A nanobody and its variants against a Nudix hydrolase domain-containing protein

We start with a nanobody modelled against a Nudix hydrolase domain-containing protein, lying so that its CDR loops and part of its framework meet the target.

The target sequence: MDRIARPSVRVVLLDPADRVLLFRTWDPGDRGAGTWWITPGGGLDDGETREAAARRELAEETGITDAEFGPVIWTRHCWFTFDGRRYFADETYHLARTRTTRVDTSGFTEYERVCMGQHRWWTVEELRRTDETVFPEGLADLVAELLRDGPPARPRWLGESRSDR

The starting design: QVQLVESGGGLVQPGGSLRLSCAASGFTFSDAMMTWVRQAPGKGPEWIAVITRSGDIYRTDSTKGRFTISRDNAKNTLYLQMTSLKPEDTALYYCAKLELKQHFGSGNYRGPGTQVTVSS

Folding the sequences together gives this model.
């Protein structure tokens, strides 16, 4: 029947050159879906705050434990299908900065190891030029605004993103 | 609770074959995407094959043509047929249930593994 609720956190991680870290993702359950790039992140554990989940997910996916976390900068609702199951994600995007750009994926879950095998640090200009699918939509302009104006006083609502039917 | 138990490993000569089994319980096996992963001494885990709930198969390049993942949903069992084994295939092999998680590090949805040693 219904979508599986998946409250989620994402990390907008910036390095000293103001590049953003993304992971390339695919769905083995949908041969025709191709690949897309997403920020580090994942679902909350039972009883976990969003701030704790953001730090935990970043550490698990990158090995980076000393990032300086800022505020939640964006929120989004995302409807998607993965492995034939339908999800609803209430996403918060957490700003973070790191001096360490080395990514250590030894903490990946088995799911992440299969489905998120590639990472890349992207400049705003690279994000503007790419033909690859990147989430959230409009990420280049969002990051450019963030770099120009700093984090917003309140999290910016990015709206709804539907990638399924 | 999820339980996965691998068997079928052992010592085999180069060029040999093995069939690994993974007995599953504690979840609806037919609804799960499953994988085989190996970990050689001193190296990180490497997924080697995935089978989806619909039976579609994906393989890492290094196992292409030599290792075949399959499933028997009636027996709640995952298989890995290994042929033309090489010394570099020596590793702990374990099966894992893949699912989109709210949380977890590695290992919560995997078995303890079965050792495969390829040596003269």
């Amino acid at each position: 029947m219904d979508r599986i609720a998946r409250p989620s956190v994402r990390v907008v991680l910036l390095d000293p050159a103001d590049r953003v870290l993304l992971f390339r993702t695919w769905d083995p359950g949908d041969r025709g879906a191709g690949t897309w790039w997403i920020t580090p992140g994942g679902g909350l554990d039972d009883g976990e705050t969003r701030e704790a989940a953001a730090r935990r997910e970043l550490a698990e996916e990158t090995g980076i434990t000393d990032a300086e976390f800022g505020p939640v900068i964006w929120t989004r609702h995302c409807w998607f299908t993965f492995d034939g199951r339908r999800y609803f994600a209430d996403e918060t995007y957490h700003l973070a900065r790191t001096r360490t750009t080395r990514v250590d994926t030894s903490g990946f879950t088995e799911y992440e190891r299969v489905c998120m095998g590639q990472h890349r640090w992207w400049t705003v200009e690279e994000l503007r030029r790419t033909d690859e699918t990147v989430f959230p939509e409009g990420l280049a302009d969002l990051v450019a605004e963030l770099l120009r104006d700093g984090p917003p006083a309140r999290p910016r609502w990015l709206g709804e993103s539907r990638s399924d039917r | 609770q999820v339980q996965l138990v691998e068997s079928g490993g052992g010592l085999v000569q180069p060029g040999g074959s093995l069939r690994l089994s993974c007995a599953a319980s504690g979840f609806t096996f037919s609804d799960a995407m499953m994988t085989w992963v190996r970990q050689a001494p001193g190296k990180g885990p490497e997924w080697i094959a995935v089978i989806t709930r619909s039976g579609d198969i994906y393989r890492t390049d290094s196992t292409k043509g030599r290792f075949t993942i399959s499933r028997d949903n009636a027996k709640n069992t995952l298989y890995l047929q290994m042929t033309s084994l090489k010394p570099e295939d020596t590793a702990l092999y374990y099966c894992a249930k893949l699912e989109l998680k709210q949380h977890f590090g590695s290992g919560n949805y995997r078995g303890p593994g079965t050792q495969v040693t390829v040596s003269s």

Numbering is sequential along each chain and follows no antibody scheme. In the binder's CDR3, L100 rests among the target's R6, F80, F82, Y87 and Y111. Binder L98 and A96, with framework residues P45, W47 and Y94, cover a target helix bearing E110, R113 and V114. CDR1 and CDR2 face the target loops around P28 and D83, where binder R53 forms a salt bridge with D83. The structures and the effects of substitutions all come from computational prediction, and none has been measured. Each design is built on the best so far, the current lead, and compared with it.

1. We begin in CDR2 with Y58->H, which is predicted to be beneficial. The tyrosine lies against target W26 and P28 and hydrogen-bonds to the P28 backbone. Histidine does all of this and also meets target R31, while binder M33 picks up a contact with target F82. The smaller ring may settle more comfortably against this loop, and we carry H58 forward.

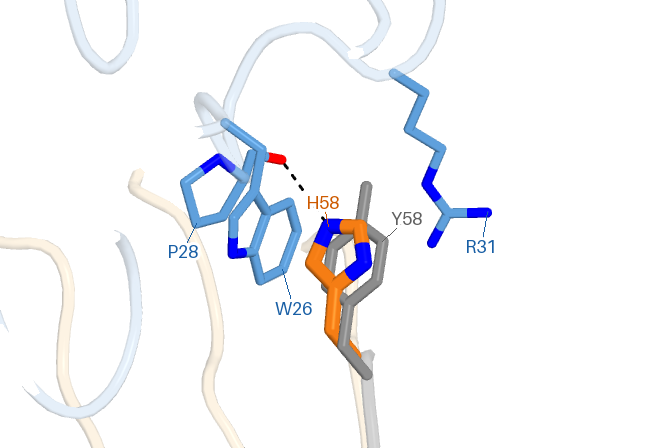
Y58->H beside target W26, P28 and R31, with the old side chain in gray, the new one in orange and target residues in blue. Throughout, dashed lines are the polar contacts of just the one model drawn; a bond that most other predictions lack is treated as absent in the text.

2. With L100->P in CDR3, the design ranks far better and becomes the current lead. Leucine touches the target's aromatic cluster of F80, F82, Y87 and Y111, and proline keeps all but Y111. The contacts alone do not account for so large a gain. Because proline restricts the backbone, it may hold the loop in a shape that suits this surface.

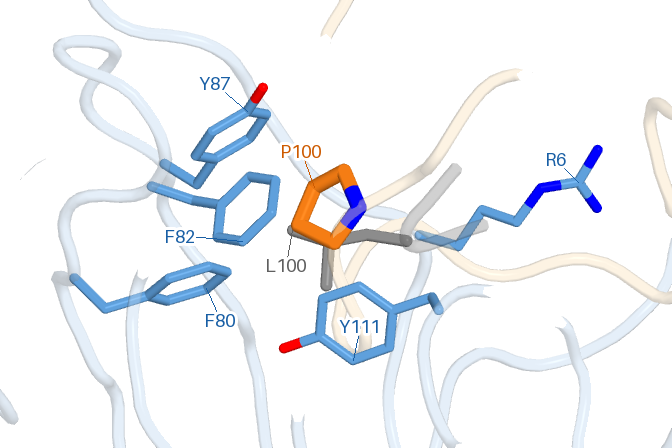
L100->P among target R6, F80, F82, Y87 and Y111.

3. Next we pair R53->Y in CDR2 with S106->P in CDR3, and the design underperforms badly in silico. Tyrosine stays against target D83 but loses the arginine's hydrogen bond to that residue's backbone, along with its contact with target R85. Proline, which has no amide hydrogen, gives up the serine's backbone hydrogen bond to target D45. Either loss could matter, and neither substitution is kept.

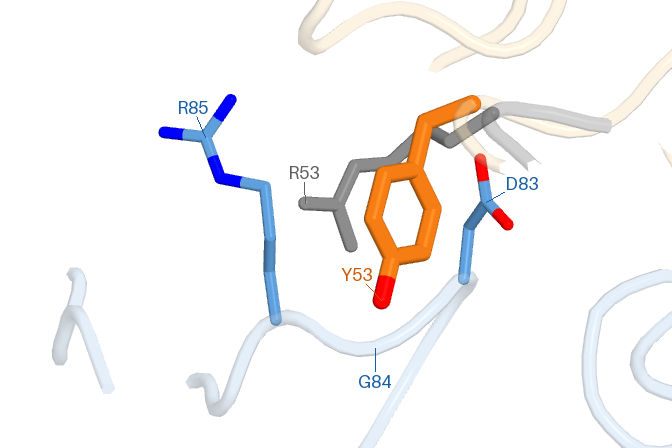
R53->Y next to target D83, G84 and R85.

4. In CDR1, D31->N is predicted to be neutral. The aspartate forms a salt bridge with target R85, whereas the uncharged asparagine only grazes it. That ion pair apparently contributes little, as is common when water competes for the charges. The current lead keeps D31.

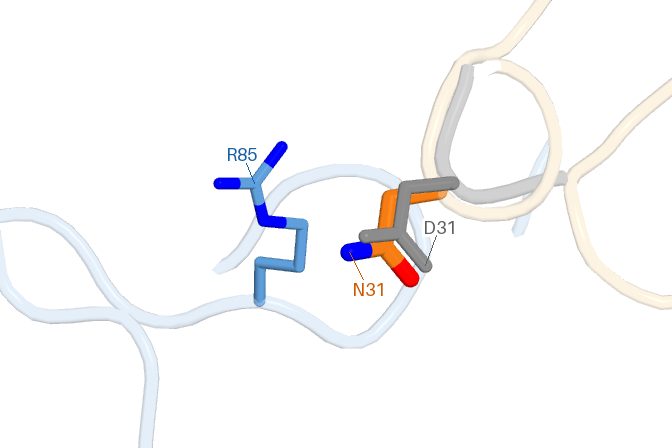
D31->N with target R85.

5. R53->W, made alone, gives a much lower predicted affinity. Tryptophan retains the hydrogen bonding to target D83 and even adds to it, but no longer lies against target R85. Moving a positive charge away from R85 might have seemed helpful. The result suggests that arginine's charge near the acidic D83, or its flexible reach along R85, is worth more, so R53 stays.

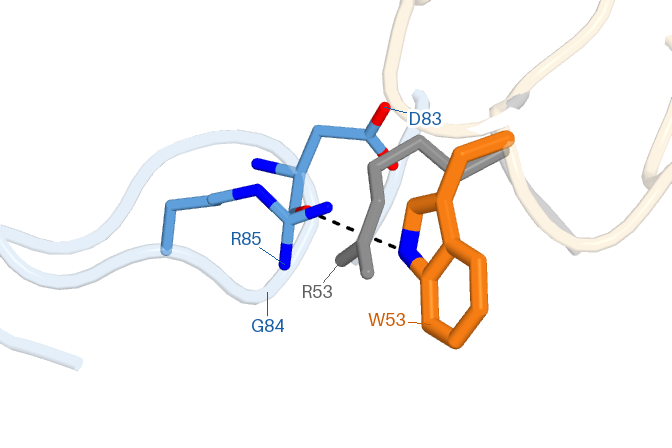
R53->W alongside target D83, G84 and R85.

6. G105->A in CDR3 leaves the ranking essentially unchanged. Glycine and alanine alike only skim target R6, L44 and D45. There seems to be room for a methyl group but little for it to gain, and we continue with glycine.

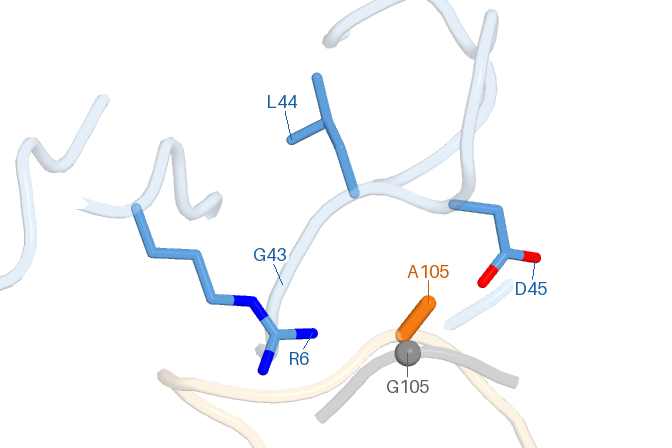
G105->A near target R6, G43, L44 and D45.

7. The combination of R53->M and A96->V is predicted to be strongly deleterious. In the current lead, R53 engages target D83 and R85, and A96, at the base of CDR3, sits against target E110. The variant cannot be placed reliably on the target, so we have no new contacts to read. Methionine lacks arginine's charge and valine could crowd E110, but we cannot separate these possibilities. Both substitutions are dropped.

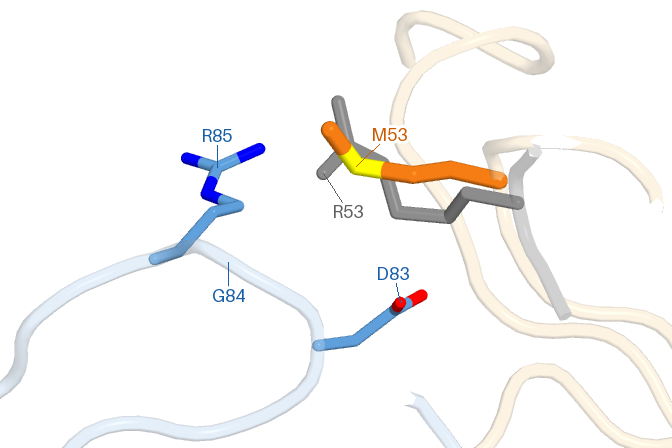
R53->M with target D83, G84 and R85.

8. Back in CDR1, M33->D ranks far worse. Methionine spans target P28, F82 and D83, and with aspartate the prediction settles on no dependable arrangement. A likely reason is that a short, charged side chain cannot replace the nonpolar packing and would bring a negative charge close to D83. We retain M33.

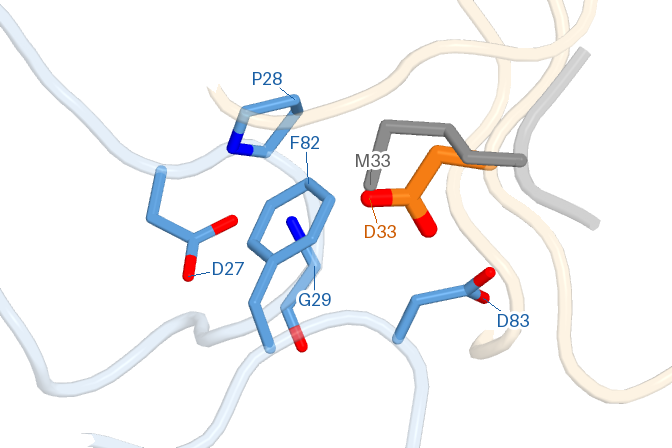
M33->D amid target D27, P28, G29, F82 and D83.

9. Now E99->P and H103->V come together in CDR3, and the design outperforms the current lead in silico. Position 99 hardly reaches target Y111 before or after. At 103, histidine contacts target Y87, while valine fits against R6, F80, Y87 and A89 on the target's strands. Nearby, binder Q102 gains hydrogen bonds to target S8 and Y111, although binder K101 loses a salt bridge to target E61 and comes close to the like-charged R56. Valine's broader packing is a plausible source of the gain, but this design alone cannot assign the credit. Both substitutions go forward.

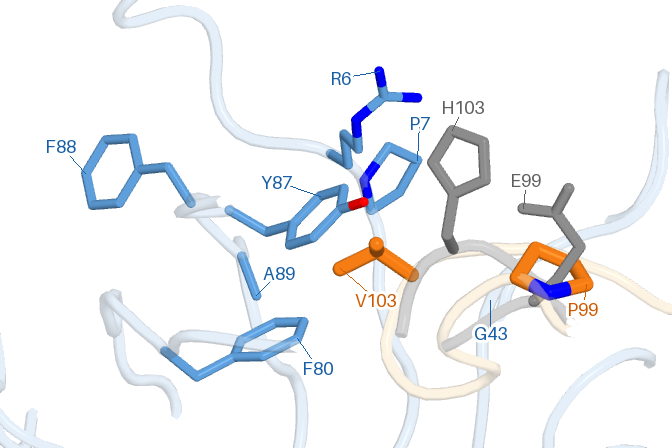
H103->V and E99->P, with target residues including R6, F80, Y87 and A89.

10. Predicted affinity falls sharply with K101->P. This CDR3 lysine forms salt bridges with target E57, E60 and E112 and runs alongside T109 and Y111. Proline preserves the backbone hydrogen bond with target G43 and the contact with Y111, but the salt bridges vanish, as does the bond from binder Q102 to Y111. This acidic patch appears to need a long, positively charged side chain, even with target R56 close by. K101 remains.

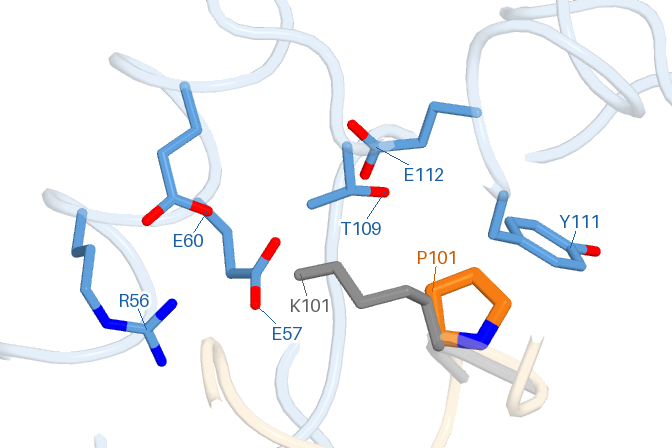
K101->P among target R56, E57, E60, T109, Y111 and E112.

11. V103->M is predicted to be deleterious. Methionine reaches the same target residues as valine and adds F88. However, binder Q102 loses its hydrogen bond to target Y111, and binder F104 comes away from target Y87. The longer side chain may gain its contact by displacing its neighbours, and we stay with valine.

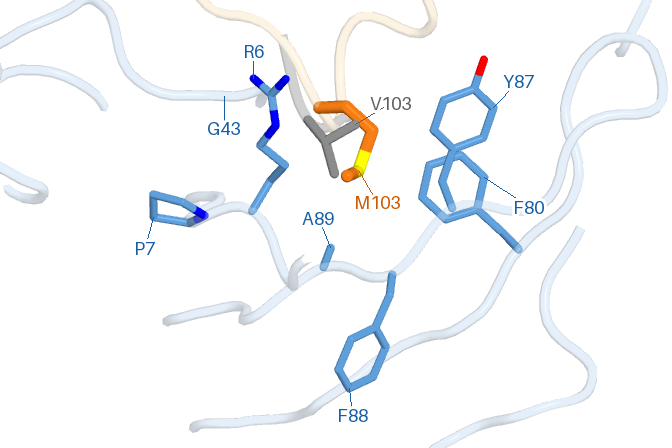
V103->M against target R6, F80, Y87, F88 and A89.

12. The design carrying L98->E, also in CDR3, underperforms by a wide margin in silico. Leucine covers E110, Y111 and V114 on the target helix, and the glutamate variant yields no trustworthy model of the complex. Presumably a carboxylate is unwelcome both against the nonpolar V114 and beside the acidic E110. Leucine is kept.

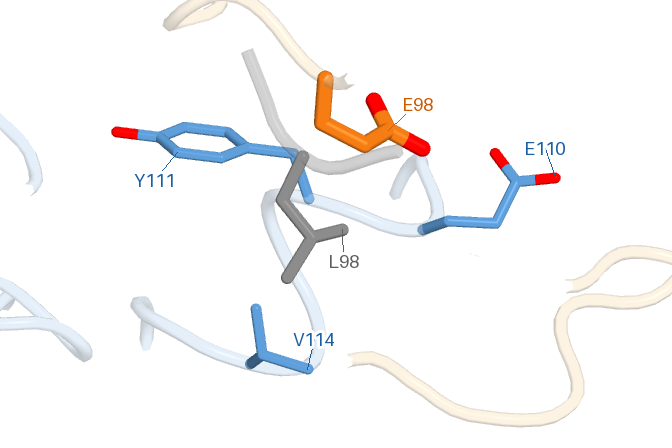
L98->E facing target E110, Y111 and V114.

13. Taken together, R53->D and V103->D rank far worse, and the binder's position becomes uncertain. The first would put a negative charge where arginine meets target D83. The second would put one where valine lies against target F80, Y87 and A89. Both look chemically unfavorable, though we cannot say how much each costs, and the current lead stands.

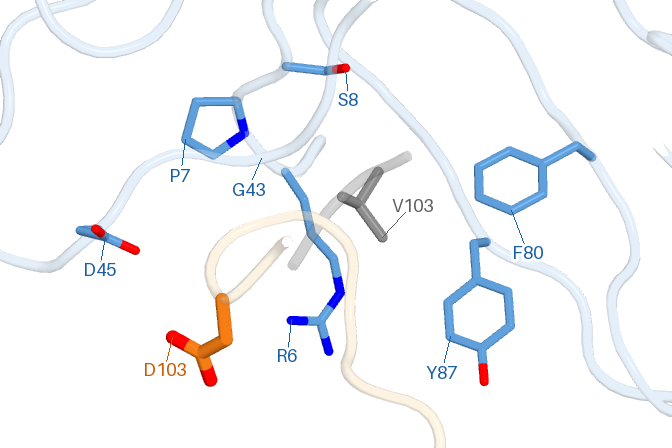
V103->D, with the variant laid onto the earlier design's pose, near target R6, S8, D45, F80 and Y87.

14. K101->Y is predicted to be highly deleterious. The salt bridges to the target's acidic patch and the backbone bond with G43 disappear, and the tyrosine instead makes a backbone hydrogen bond to target Y87. Binder P100 loses target F80, binder V103 loses target A89, and binder W47 now meets target W26. Such scattered changes suggest that the whole nanobody shifts. As with proline, an uncharged residue fails to stand in for lysine, so we keep K101.

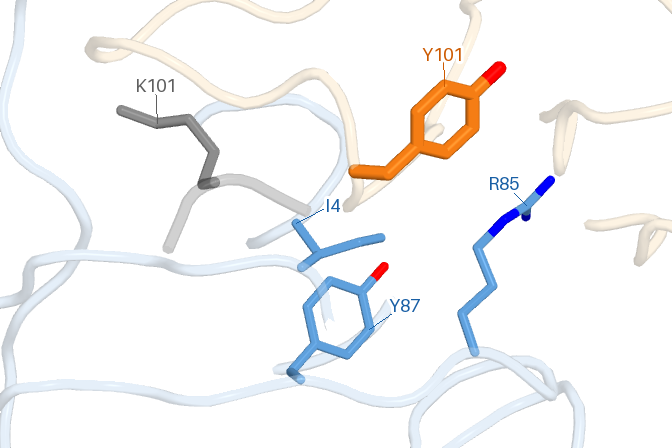
K101->Y, with the old binder laid onto the new pose, near target I4, R85 and Y87.

15. V103->H restores the starting histidine while leaving P99 in place, and predicted affinity is much lower. Histidine touches only target R6, giving up F80, Y87 and A89, and binder F104 loses its own contact with R6. This design isolates position 103: at least alongside P99, valine matters a great deal, probably because its compact, nonpolar shape fits the strand surface. V103 stays.

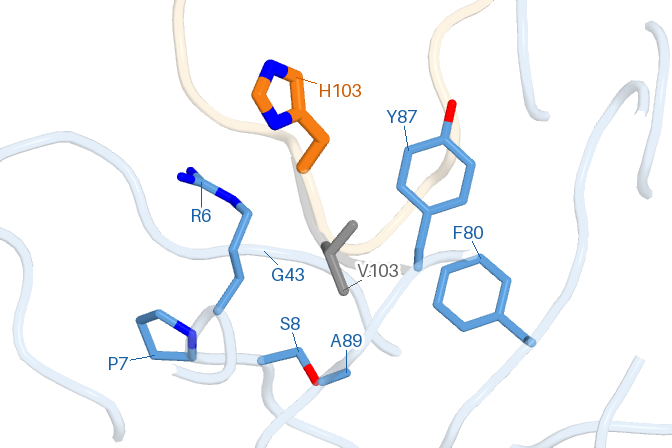
V103->H beside target R6, F80, Y87 and A89.

16. Returning to CDR2, H58->L ranks about level with the current lead. Leucine keeps target P28 and R31 but loses W26 and the hydrogen bond to the P28 backbone. Elsewhere, binder R53 stops packing against target D83, and binder S106 trades a hydrogen bond to target D45 for bonds to R56 and E60. These changes may offset one another, or the hydrogen bond at 58 may simply be dispensable. We keep histidine.

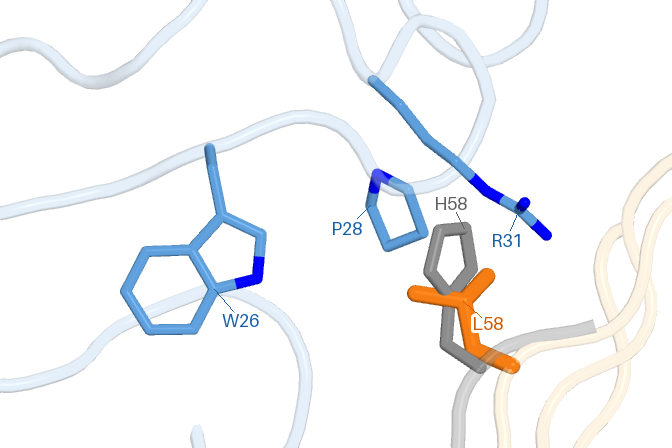
H58->L next to target W26, P28 and R31.

17. The neighbouring substitution, I57->V, is predicted to be neutral. Isoleucine only brushes target R31, and valine makes no consistent contact with the target. Trimming a side chain so peripheral seems to cost nothing, and it is not adopted.

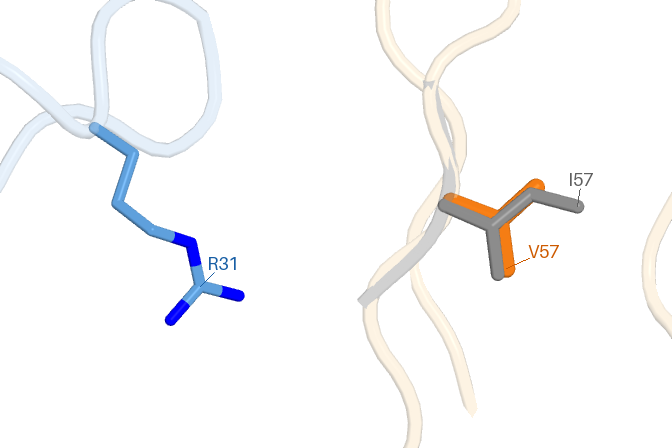
I57->V with target R31.

The best of the series is design 9, which carries Y58->H, E99->P, L100->P and H103->V. It ranks far better than the starting design, and its interface is predicted with confidence.

Its sequence: QVQLVESGGGLVQPGGSLRLSCAASGFTFSDAMMTWVRQAPGKGPEWIAVITRSGDIHRTDSTKGRFTISRDNAKNTLYLQMTSLKPEDTALYYCAKLPPKQVFGSGNYRGPGTQVTVSS

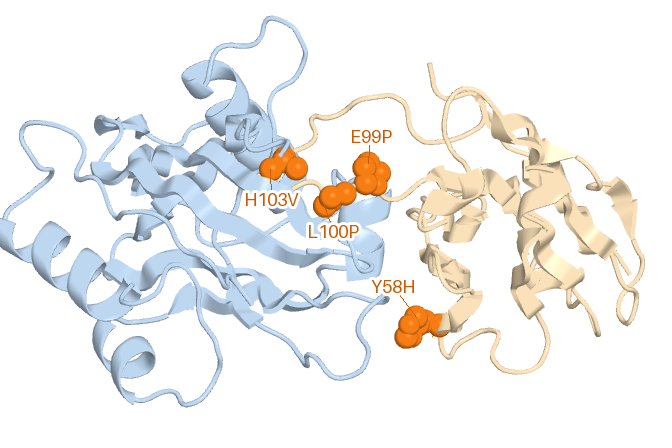
The whole final complex, with the target in pale blue, the binder in pale orange and the side chains that differ from the start as orange spheres.

So what does this target want from a binder? The predictions favor a CDR3 that combines close nonpolar packing with a well-placed positive charge. That means leucine at 98 against the target helix, proline at 100 on target F80, F82 and Y87, and a compact valine at 103 against the strands. Among them, lysine at 101 reaches the acidic patch of target E57, E60 and E112. Outside CDR3, they favor methionine at 33 between target P28 and F82, and arginine at 53 beside target D83. At binder position 58, histidine is preferred to tyrosine, and leucine does about as well as histidine. Proline at 99 is present in the best design, but has no demonstrated benefit of its own.

The predictions argue against acidic side chains at the binder's packing positions 33 and 98, against replacing K101 or R53, and against larger or polar residues at 103. Conservative substitutions at binder positions 31, 57 and 105 make little predicted difference.